# Questions put to a nanobody on a helical target

The target is a carboxymuconolactone decarboxylase-like domain-containing protein from Comamonadaceae, part of a family named for an enzyme in the bacterial breakdown of aromatic compounds.

Target sequence: MKKQSSAFQAGLAMRKQVLGADYVEKSLAEADEFNRPFQEILTEFAWGTVWTRPGLSLKTRSMLTLAMCVALNRPHEVKLHLRGAVRNGCTDEEIRELLLHAFIYCGGPAAVDGFNNVRALLPTIRAEESAKAGQAADSGTAGKGSKGPKADKPDKAAKNGKAGKGGKARKAAGTIAPPDQARAAGKRAPRSNAT

Where does the binder sit? Mostly on a helix running from the target's Ser6 to Gln17, with Gly48, the nearby loop at Thr52 to Pro54, and Arg87 alongside. This surface mixes small greasy residues, such as Ala10 and Ala13, with polar and charged ones.

The binder is a nanobody, a single antibody domain, numbered here sequentially along its chain.

Starting binder: QVQLAESGGGLVQPGGSLRLSCSASGGTFSRYVMGWYRQAPGKQRELVASILSINEDVTNYADSVKGRFTISRDNVEKRVYLEMNNLKPEDTAVYYCNAYGAGRDYWGQGTQVTVSS

Folding the sequences together gives this model.
């Protein structure tokens, strides 16, 4: 890669932050003479110039992007940007509300496809998130195997039910200990919105 | 209006180590992509390393420094560091701290690193 501009380097960092280093590195490594200019422009302009702007939070940008991909019926991009939205802090409830909102303006078929794609992939993404958190918390995780298996590829998981992974069938986990009783809202920090 | 100040440069023997530091003031430090660039005489400025740390550290390194240099940042103290190990004569350059955000660059004044017997 020959780009040395600060805009390109910032775009590379932002793209990796949002979409994941593995995906971005693969995309750039697979670039050939035909599409390398596009990959360079995409990284520098979209990610370096737009995504780095502070006027919207990264979370808001991911939600907008995901909604547009649902509206345009771009399932591959929906899956990619679902991962981005999770990485930028979107909750399952926020993603559900996004899909419900898109239903109203984009129609039932787009919403059905959006919900199906999200339902198929989101459990896998959350499992990966939990494994990463456990790895970070346990300094003795060196050599533990549970970290390696990003489990399944997202696109196959979306359709094949990834061999029971998303199937959680085995985890009726049935016990819900309310963390704070009743969601006793009283525990919330003062709403100063400490910025 | 981000202001950047580098420190930690100097003369070192081949195989030695140095740690560069960059302090930042102004702006919202945590949202910036921070980086170290270097420029040797007669050459163009080139990336050494970059870092963005929002939910996790995302780093990128020039091939010529991978495995030898480590970039890190402290968002609370608004500082960026470059740990340089196993230094080689070709690492001799002026090293610049960079902050990029909102389509704008901010640069420090540079600190000289010289690797020589």
């Amino acid at each position: 890669m020959k780009k040395q501009s600060s805009a390109f380097q910032a775009g590379l960092a932002m793209r990796k932050q949002v979409l994941g280093a593995d995906y971005v590195e693969k995309s750039l490594a697979e670039a050939d003479e035909f599409n390398r200019p596009f990959q360079e422009i995409l990284t520098e302009f979209a990610w370096g110039t737009v995504w780095t702007r502070p006027g919207l939070s990264l979370k808001t940008r991911s939600m907008l992007t995901l909604a547009m991909c649902v509206a345009l019926n771009r399932p591959h991009e929906v899956k990619l940007h679902l991962r981005g939205a999770v990485r930028n802090g979107c909750t399952d409830e926020e993603i559900r509300e996004l899909l419900l909102h898109a239903f109203i303006y984009c129609g039932g078929p787009a919403a059905v496809d959006g919900f199906n794609n999200v339902r198929a992939l989101l459990p896998t993404i959350r499992a990966e998130e939990s494994a990463k958190a456990g790895q970070a918390a346990d300094s003795g995780t060196a050599g533990k195997g549970s970290k390696g298996p990003k489990a399944d590829k997202p696109d196959k998981a979306a359709k094949n039910g990834k061999a029971g992974k998303g199937g959680k069938a085995r985890k009726a986990a049935g016990t819900i200990a309310p963390p704070d009783q009743a969601r006793a809202a009283g525990k919330r920090a003062p709403r100063s919105n400490a910025t | 209006q981000v202001q950047l100040a580098e420190s930690g440069g100097g003369l070192v023997q081949p195989g030695g180590s140095l740690r560069l530091s960059c302090s930042a003031s102004g702006g919202t430090f945590s949202r910036y992509v921070m980086g170290w660039y270097r420029q040797a005489p007669g050459k163009q400025r080139e990336l050494v390393a970059s870092i963005l740390s929002i939910n996790e550290d995302v780093t990128n390194y020039a091939d010529s420094v991978k495995g030898r240099f480590t970039i890190s940042r402290d968002n609370v103290e608004k500082r960026v560091y470059l740990e340089m190990n196993n230094l080689k004569p070709e690492d001799t350059a002026v090293y610049y701290c960079n902050a990029y955000g909102a389509g704008r660059d901010y640069w420090g004044q540079g600190t000289q690193v010289t690797v020589s017997s």

At the start, the binder's Leu52 and Val58 lie against the helix around Ala13, Glu56 forms a salt bridge with Arg87, and Tyr100 nestles among Ser6, Ala7, Ala10 and Gly48. All structures here are computed, and so is every verdict on binding: no laboratory affinity measurement backs them. Each step is compared with the baseline, the best design so far.

## S50R/Y100K/D105N

In the binder, Ser50 only grazes the target's Gln9. Tyr100 packs against Ser6, Ala7, Ala10 and Gly48, and its side chain hydrogen-bonds to Gly48's backbone. Asp105 hydrogen-bonds to Ser6. Would S50R/Y100K/D105N leave the binder binding the target any differently from the baseline?

Yes, far more weakly, by prediction, and the baseline stays. The model finds no trustworthy placement for the new side chains. A likely factor is Y100K, which trades an aromatic ring for a charged chain beside small, greasy residues, though three substitutions changed together.

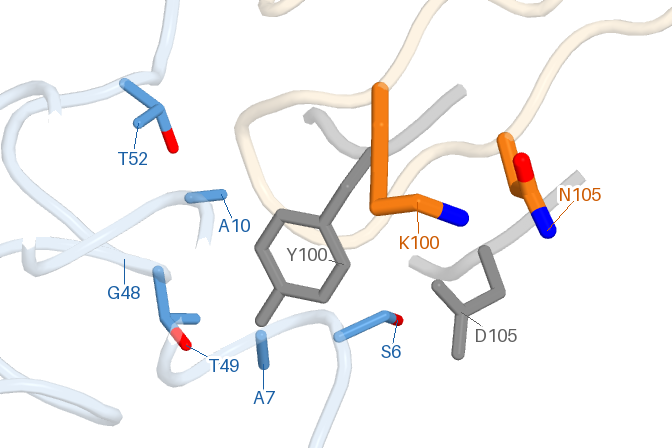
Y100K and D105N in close-up, with the old side chains gray, the new ones orange, and the target's Ser6, Ala7, Ala10, Gly48, Thr49 and Thr52 blue. Each close-up shows one of several predicted models, with close polar atoms joined by dashes; the text follows the consensus of the predictions, so the two can differ.

## S50G/L52I

Now take Ser50 again, along with the binder's Leu52, which packs on the target's Ala13, Met14 and Gln17. Does the S50G/L52I variant show enhanced affinity over the baseline?

No, the predicted affinity is diminished, so the baseline is kept. Ile52 still covers Ala13 and Met14 but loses Gln17, and Gly50 touches nothing steadily. Nearby, the binder's Asn60 gives up its hydrogen bond to Gln9 and packs on Leu12. Perhaps isoleucine, equally greasy but differently shaped, fills this spot less well.

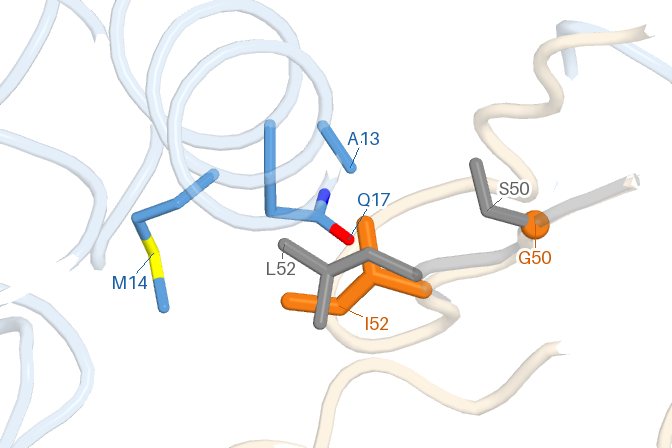
L52I and S50G, with the old binder laid onto the new pose, near the target's Ala13, Met14 and Gln17.

## T59Q/G101Q

The binder's Thr59 has no steady contact, and Gly101 merely brushes the target's Thr52. Does the T59Q/G101Q variant outperform the baseline at binding?

Yes, it is predicted to outperform, and it becomes the new baseline. Gln101 now packs on Pro54, while Gln59 still finds no steady partner. Asn60 makes the same exchange of Gln9 for Leu12 as in the previous step, so that exchange alone doesn't settle an outcome. The longer side chain at 101 plausibly helps by covering more of the loop.

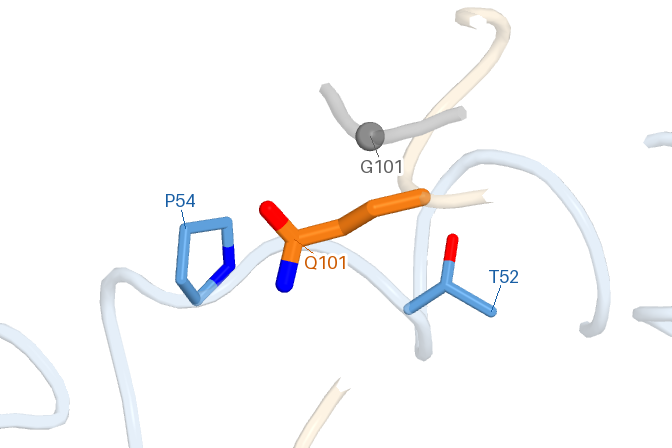
G101Q beside the target's Thr52 and Pro54.

## S50A/A102H

In this baseline the binder's Ser50 touches nothing steadily. Ala102 packs on the target's Arg53, and its backbone hydrogen-bonds to Thr52. Could you give a verdict on S50A/A102H: a help, a hindrance, or neither?

A help, the prediction says, and both substitutions are carried forward. His102 keeps the backbone hydrogen bond and spreads over Thr52, Arg53 and Pro54. Ala50 remains without steady contact. Elsewhere, Asn60 hydrogen-bonds to Gln9 again, and Gln59's backbone reaches Lys16. The larger ring at 102 may add contact, but the pair leaves its share of the gain unproven.

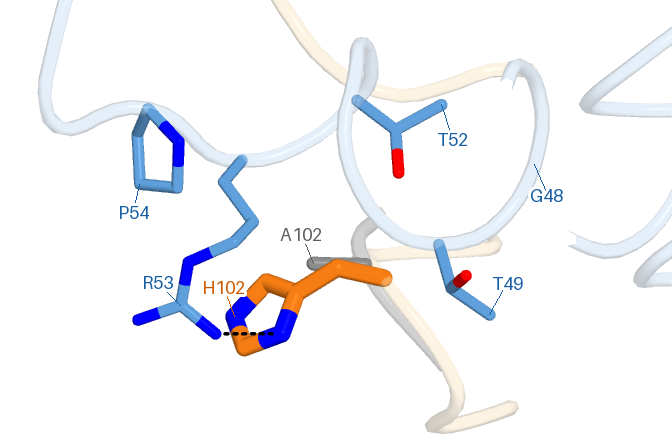
A102H beside the target's Gly48, Thr49, Thr52, Arg53 and Pro54.

## E56D/H102L

The binder's Glu56 holds a salt bridge with the target's Arg87, and its backbone hydrogen-bonds to Gln17. His102 has the contacts just described. Would E56D/H102L leave the binder binding the target any differently?

Yes, more weakly, according to the prediction, and the baseline stands. Asp56 keeps the salt bridge and adds a side-chain hydrogen bond to Gln17. Leu102 still packs on Arg53 and Pro54 but loses the backbone hydrogen bond to Thr52, and Tyr100 no longer packs on Gly48. Those losses in the third loop may outweigh the gain at 56.

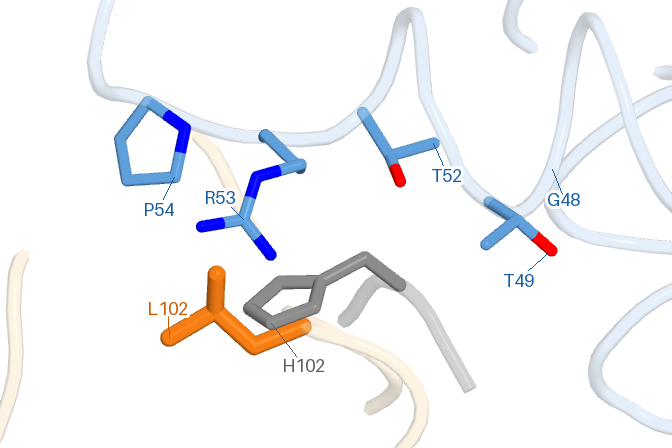
H102L beside the target's Gly48, Thr49, Thr52, Arg53 and Pro54.

## E56D/D57N/H102A

Suppose E56D returns, this time with H102A and a substitution at the binder's Asp57, which has no steady contact. Does the E56D/D57N/H102A variant show enhanced affinity over the baseline?

Yes, enhanced, as predicted, and it becomes the new baseline. Asp56 again keeps its salt bridge with the target's Arg87. Ala102 keeps the backbone hydrogen bond to Thr52 and packs on Arg53 alone, while Asn57 only grazes Lys144. Asn55 even loses its hydrogen bond to Arg87's backbone, so the contacts don't explain the gain. E56D also appeared in the previous step, so it can't account for both results by itself.

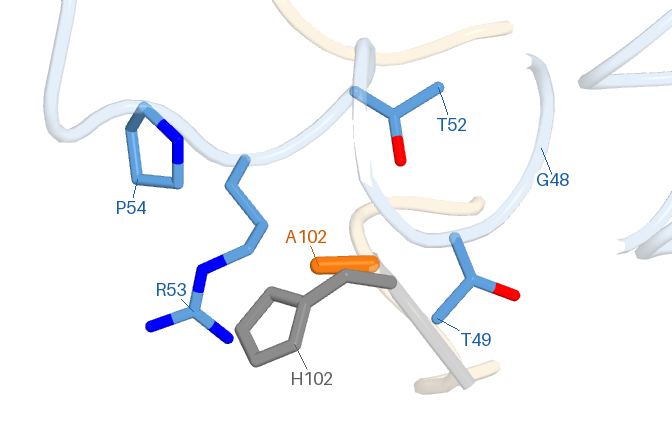
H102A beside the target's Gly48, Thr49, Thr52, Arg53 and Pro54.

## N55G/V58I/Q101A

The binder's Asn55 now hydrogen-bonds to the target's Asn88, Val58 packs on Ala13, Lys16 and Gln17, and Gln101 packs on Pro54. Does the N55G/V58I/Q101A variant outperform the baseline at binding?

No, it is predicted to underperform badly, and the baseline stays. Ile58 keeps all three of valine's contacts, but Gly55 only brushes Gln17 and Ala101 only brushes Thr52. The backbone of Ile54 also loses its hydrogen bond to Gln17. One probable cost is that glycine has no side chain with which to replace asparagine's hydrogen bond.

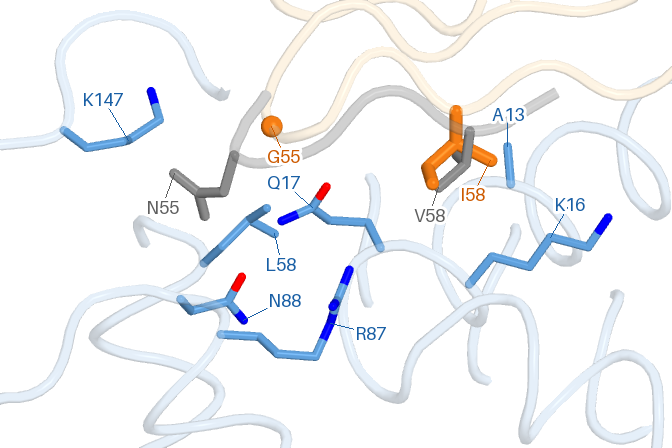
V58I and N55G near the target's Ala13, Lys16, Gln17, Leu58, Arg87, Asn88 and Lys147.

## L52V/A102H

The binder's Leu52 packs on the target's Ala13, Met14 and Gln17, and Ala102 on Arg53. What is the verdict on L52V/A102H: a help, a hindrance, or neither?

A hindrance, and a large one, by prediction; the baseline is unchanged. The model offers no dependable pose for either residue, so there are no contacts from which to argue a cause. Histidine at 102 was part of an earlier baseline, which makes a blanket verdict against it unsafe.

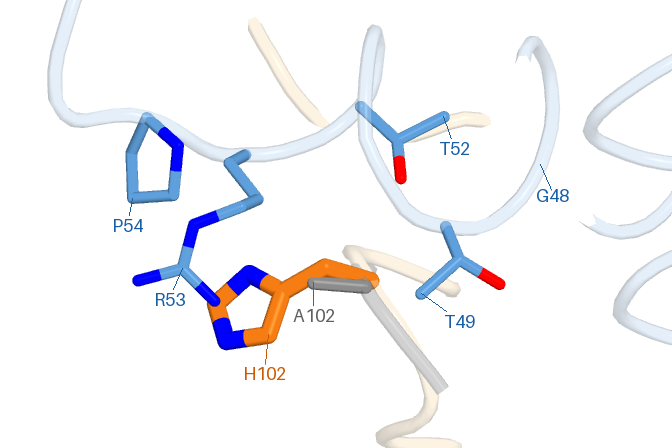
A102H beside the target's Gly48, Thr49, Thr52, Arg53 and Pro54.

## R31K/L52Y

The binder's Arg31 hydrogen-bonds through its side chain to the backbone of the target's Arg53, and Leu52 covers its usual helix residues. Would R31K/L52Y leave the binder binding the target any differently?

Yes, far more weakly in the prediction, so the baseline remains. Again the model gives no reliable placement. Lysine keeps the positive charge at 31, so the bulkier tyrosine at 52 may be the greater disturbance, but the pair can't prove it.

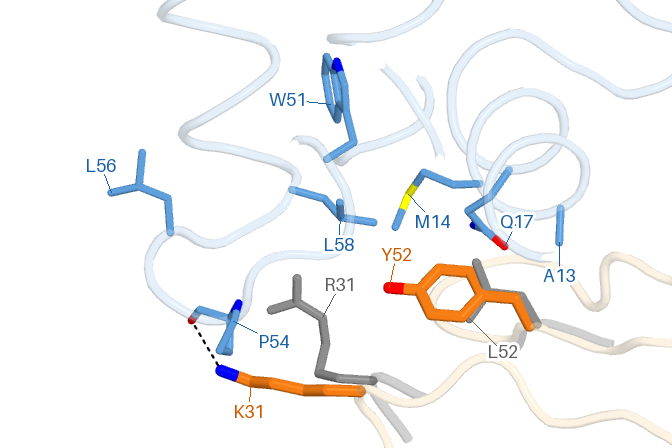
L52Y and R31K near the target's Ala13, Met14, Gln17, Trp51, Pro54, Leu56 and Leu58.

## L52V/N55I

Try valine at 52 once more, now with isoleucine replacing Asn55 and its hydrogen bond to the target's Asn88. Does the L52V/N55I variant show enhanced affinity over the baseline?

No, diminished, the prediction says, and the baseline holds. Val52 keeps leucine's contacts with Ala13, Met14 and Gln17, whereas Ile55 has no steady contact. The pose shifts: Arg31 gains contacts with Pro54 and Leu56, but Ile54 loses Gln17 and Leu58. The greasy side chain at 55 can't replace the lost hydrogen bond, a plausible reason for the decline.

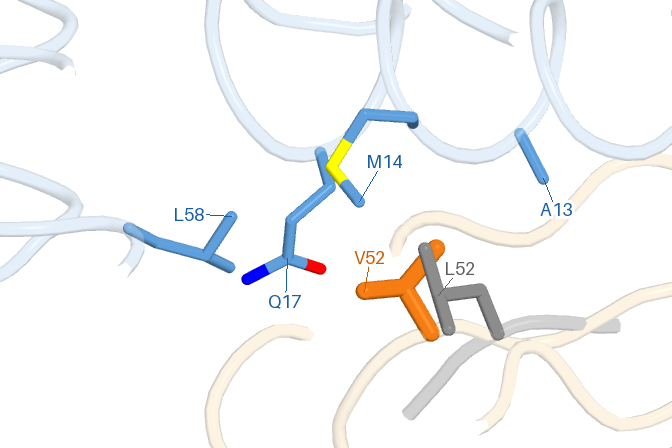
L52V beside the target's Ala13, Met14, Gln17 and Leu58.

## N55I/V58S

What if N55I instead accompanies a substitution at the binder's Val58, which packs on the target's Ala13, Lys16 and Gln17? Does the N55I/V58S variant outperform the baseline at binding?

No, it is expected to underperform by a wide margin, and the baseline stays. Ile55 only grazes Ala136, and Ser58 retains Gln17 alone. The backbones of Ile54 and Asp56 both lose hydrogen bonds to Gln17. Losing the polar side chain at 55 is again a likely part of the cost.

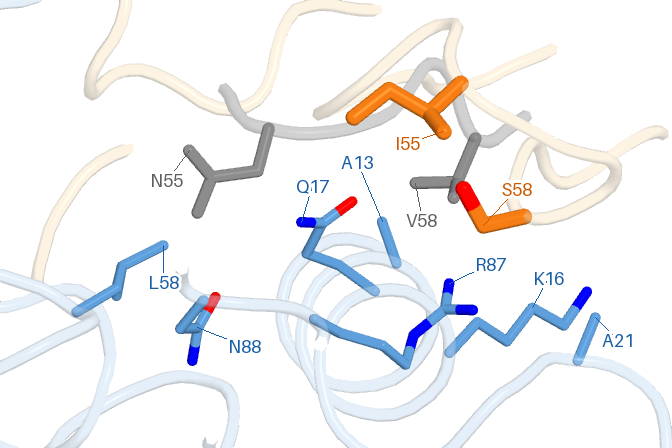
V58S and N55I near the target's Ala13, Lys16, Gln17, Ala21, Leu58, Arg87 and Asn88.

## R31W/N55R/N98L

The binder's Arg31 hydrogen-bonds to Arg53's backbone, Asn55 to the target's Asn88, and Asn98 barely meets Ser6. Is R31W/N55R/N98L a help, a hindrance, or neither?

A hindrance, by prediction, and the baseline is kept. Trp31 packs on Pro54, Arg55 hydrogen-bonds to Arg87's backbone and packs on Asn88, and Leu98 still barely meets Ser6. So contact at 55 isn't lacking; the trouble may be a second positive charge placed near the target's Arg87.

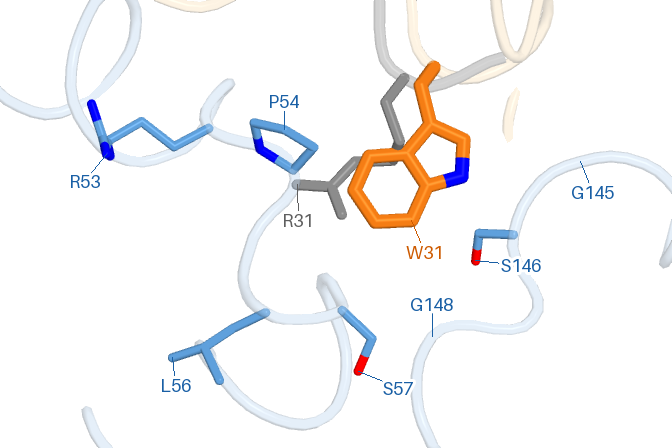
R31W near the target's Arg53, Pro54, Leu56, Ser57, Gly145, Ser146 and Gly148.

## N55I/A102H

Here Asn55, with its hydrogen bond to the target's Asn88, and Ala102, packed on Arg53, change together. Would N55I/A102H leave the binder binding the target any differently?

Yes, much more weakly, as modelled, and the baseline stands. His102 reaches Thr49, Thr52 and Arg53 and keeps its backbone hydrogen bond, but Ile55 just grazes Gln17. The pose shifts, and Ile54 loses contacts with Gln17 and Leu58. The lost polar contact at 55 seems the likelier cost, though the pair doesn't isolate it.

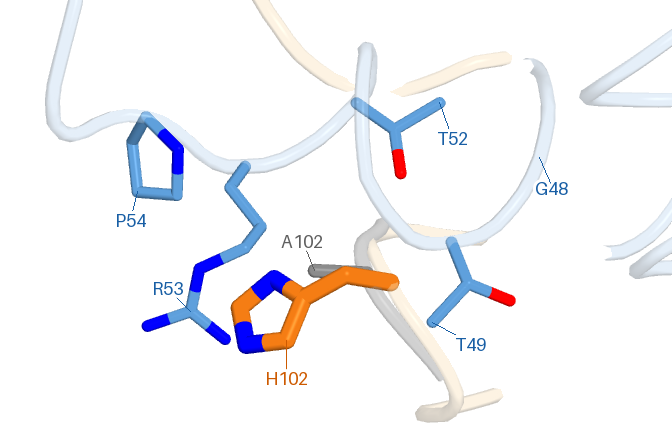
A102H beside the target's Gly48, Thr49, Thr52, Arg53 and Pro54.

## D56E/V58S

The binder's Asp56 holds the salt bridge with the target's Arg87, and Val58 covers Ala13, Lys16 and Gln17. Does the D56E/V58S variant show enhanced affinity over the baseline?

No, the predicted affinity is diminished, and the baseline remains. Glu56 only grazes Arg87 and Lys132, and Ser58 only grazes valine's old partners. The lost salt bridge probably matters. Yet glutamate made that bridge in the starting design, so its length alone doesn't rule it out.

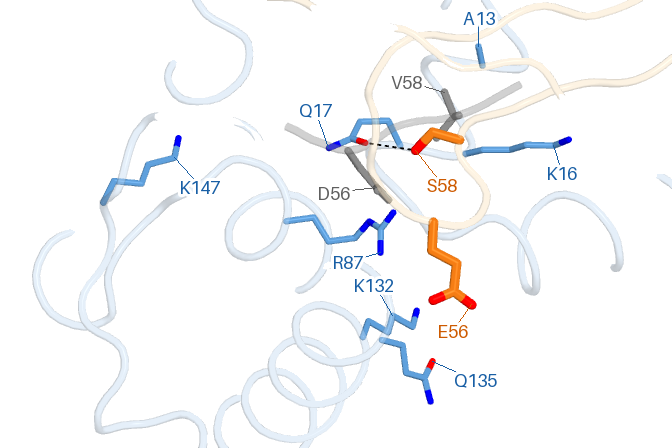
V58S and D56E near the target's Ala13, Lys16, Arg87, Gln17, Lys132, Gln135 and Lys147.

## L52V/V58S

Finally, let both greasy residues facing the target's helix shrink: Leu52, on Ala13, Met14 and Gln17, and Val58, on Ala13, Lys16 and Gln17. Does the L52V/V58S variant outperform the baseline at binding?

No, the two are predicted to perform about alike, so the baseline stays. Val52 keeps every leucine contact, while Ser58 keeps only Gln17. The pose shifts, costing Ile54 its contacts with Gln17 and Leu58, but Arg31 gains Leu56 and Ser53 gains Gln17. Perhaps these gains offset the losses.

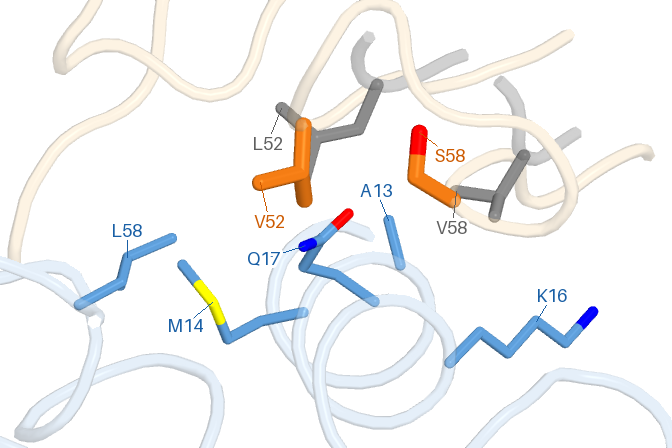
L52V and V58S near the target's Ala13, Met14, Lys16, Gln17 and Leu58.

## The design that remains

The best design is the baseline set by E56D/D57N/H102A. Against the start it carries S50A, E56D, D57N, T59Q and G101Q, with alanine back at 102, and its predicted binding is far stronger.

Final binder: QVQLAESGGGLVQPGGSLRLSCSASGGTFSRYVMGWYRQAPGKQRELVAAILSINDNVQNYADSVKGRFTISRDNVEKRVYLEMNNLKPEDTAVYYCNAYQAGRDYWGQGTQVTVSS

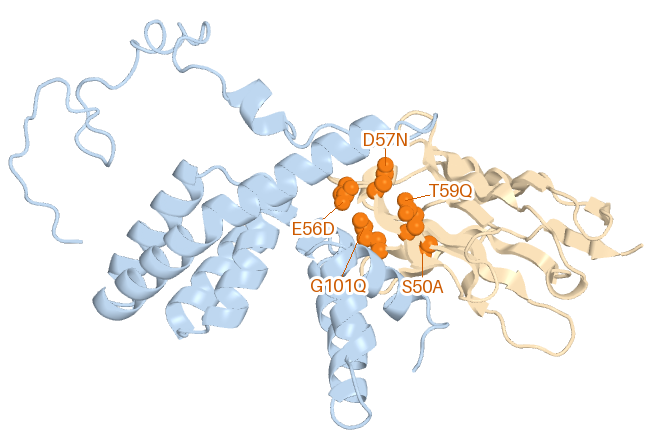
The whole final complex, with the target pale blue, the binder pale orange, and the side chains that differ from the start shown as orange spheres.

## What does this target want from a binder?

The predictions favor a greasy side chain at 52 against the target's Ala13 and Met14. Leucine is the safest choice; valine held level in one pairing, while isoleucine and tyrosine appeared only in weaker variants. At 58, valine covers the helix well, but serine was tolerated once, so the demand there is looser.

At 55, they favor a small polar asparagine: glycine, isoleucine and arginine all came with losses, though always in company. At 56, an acid suits the target's Arg87, with aspartate in the best design. At 100, keep the aromatic tyrosine; lysine appeared only in a variant that fared far worse.

Around the target's loop, glutamine at 101 looks useful against Pro54, and arginine at 31 is worth keeping. Position 102 remains unsettled, since both alanine and histidine have featured in improved designs. Above all, avoid giving up polar contacts at 55 and 56 for grease or for added positive charge near Arg87.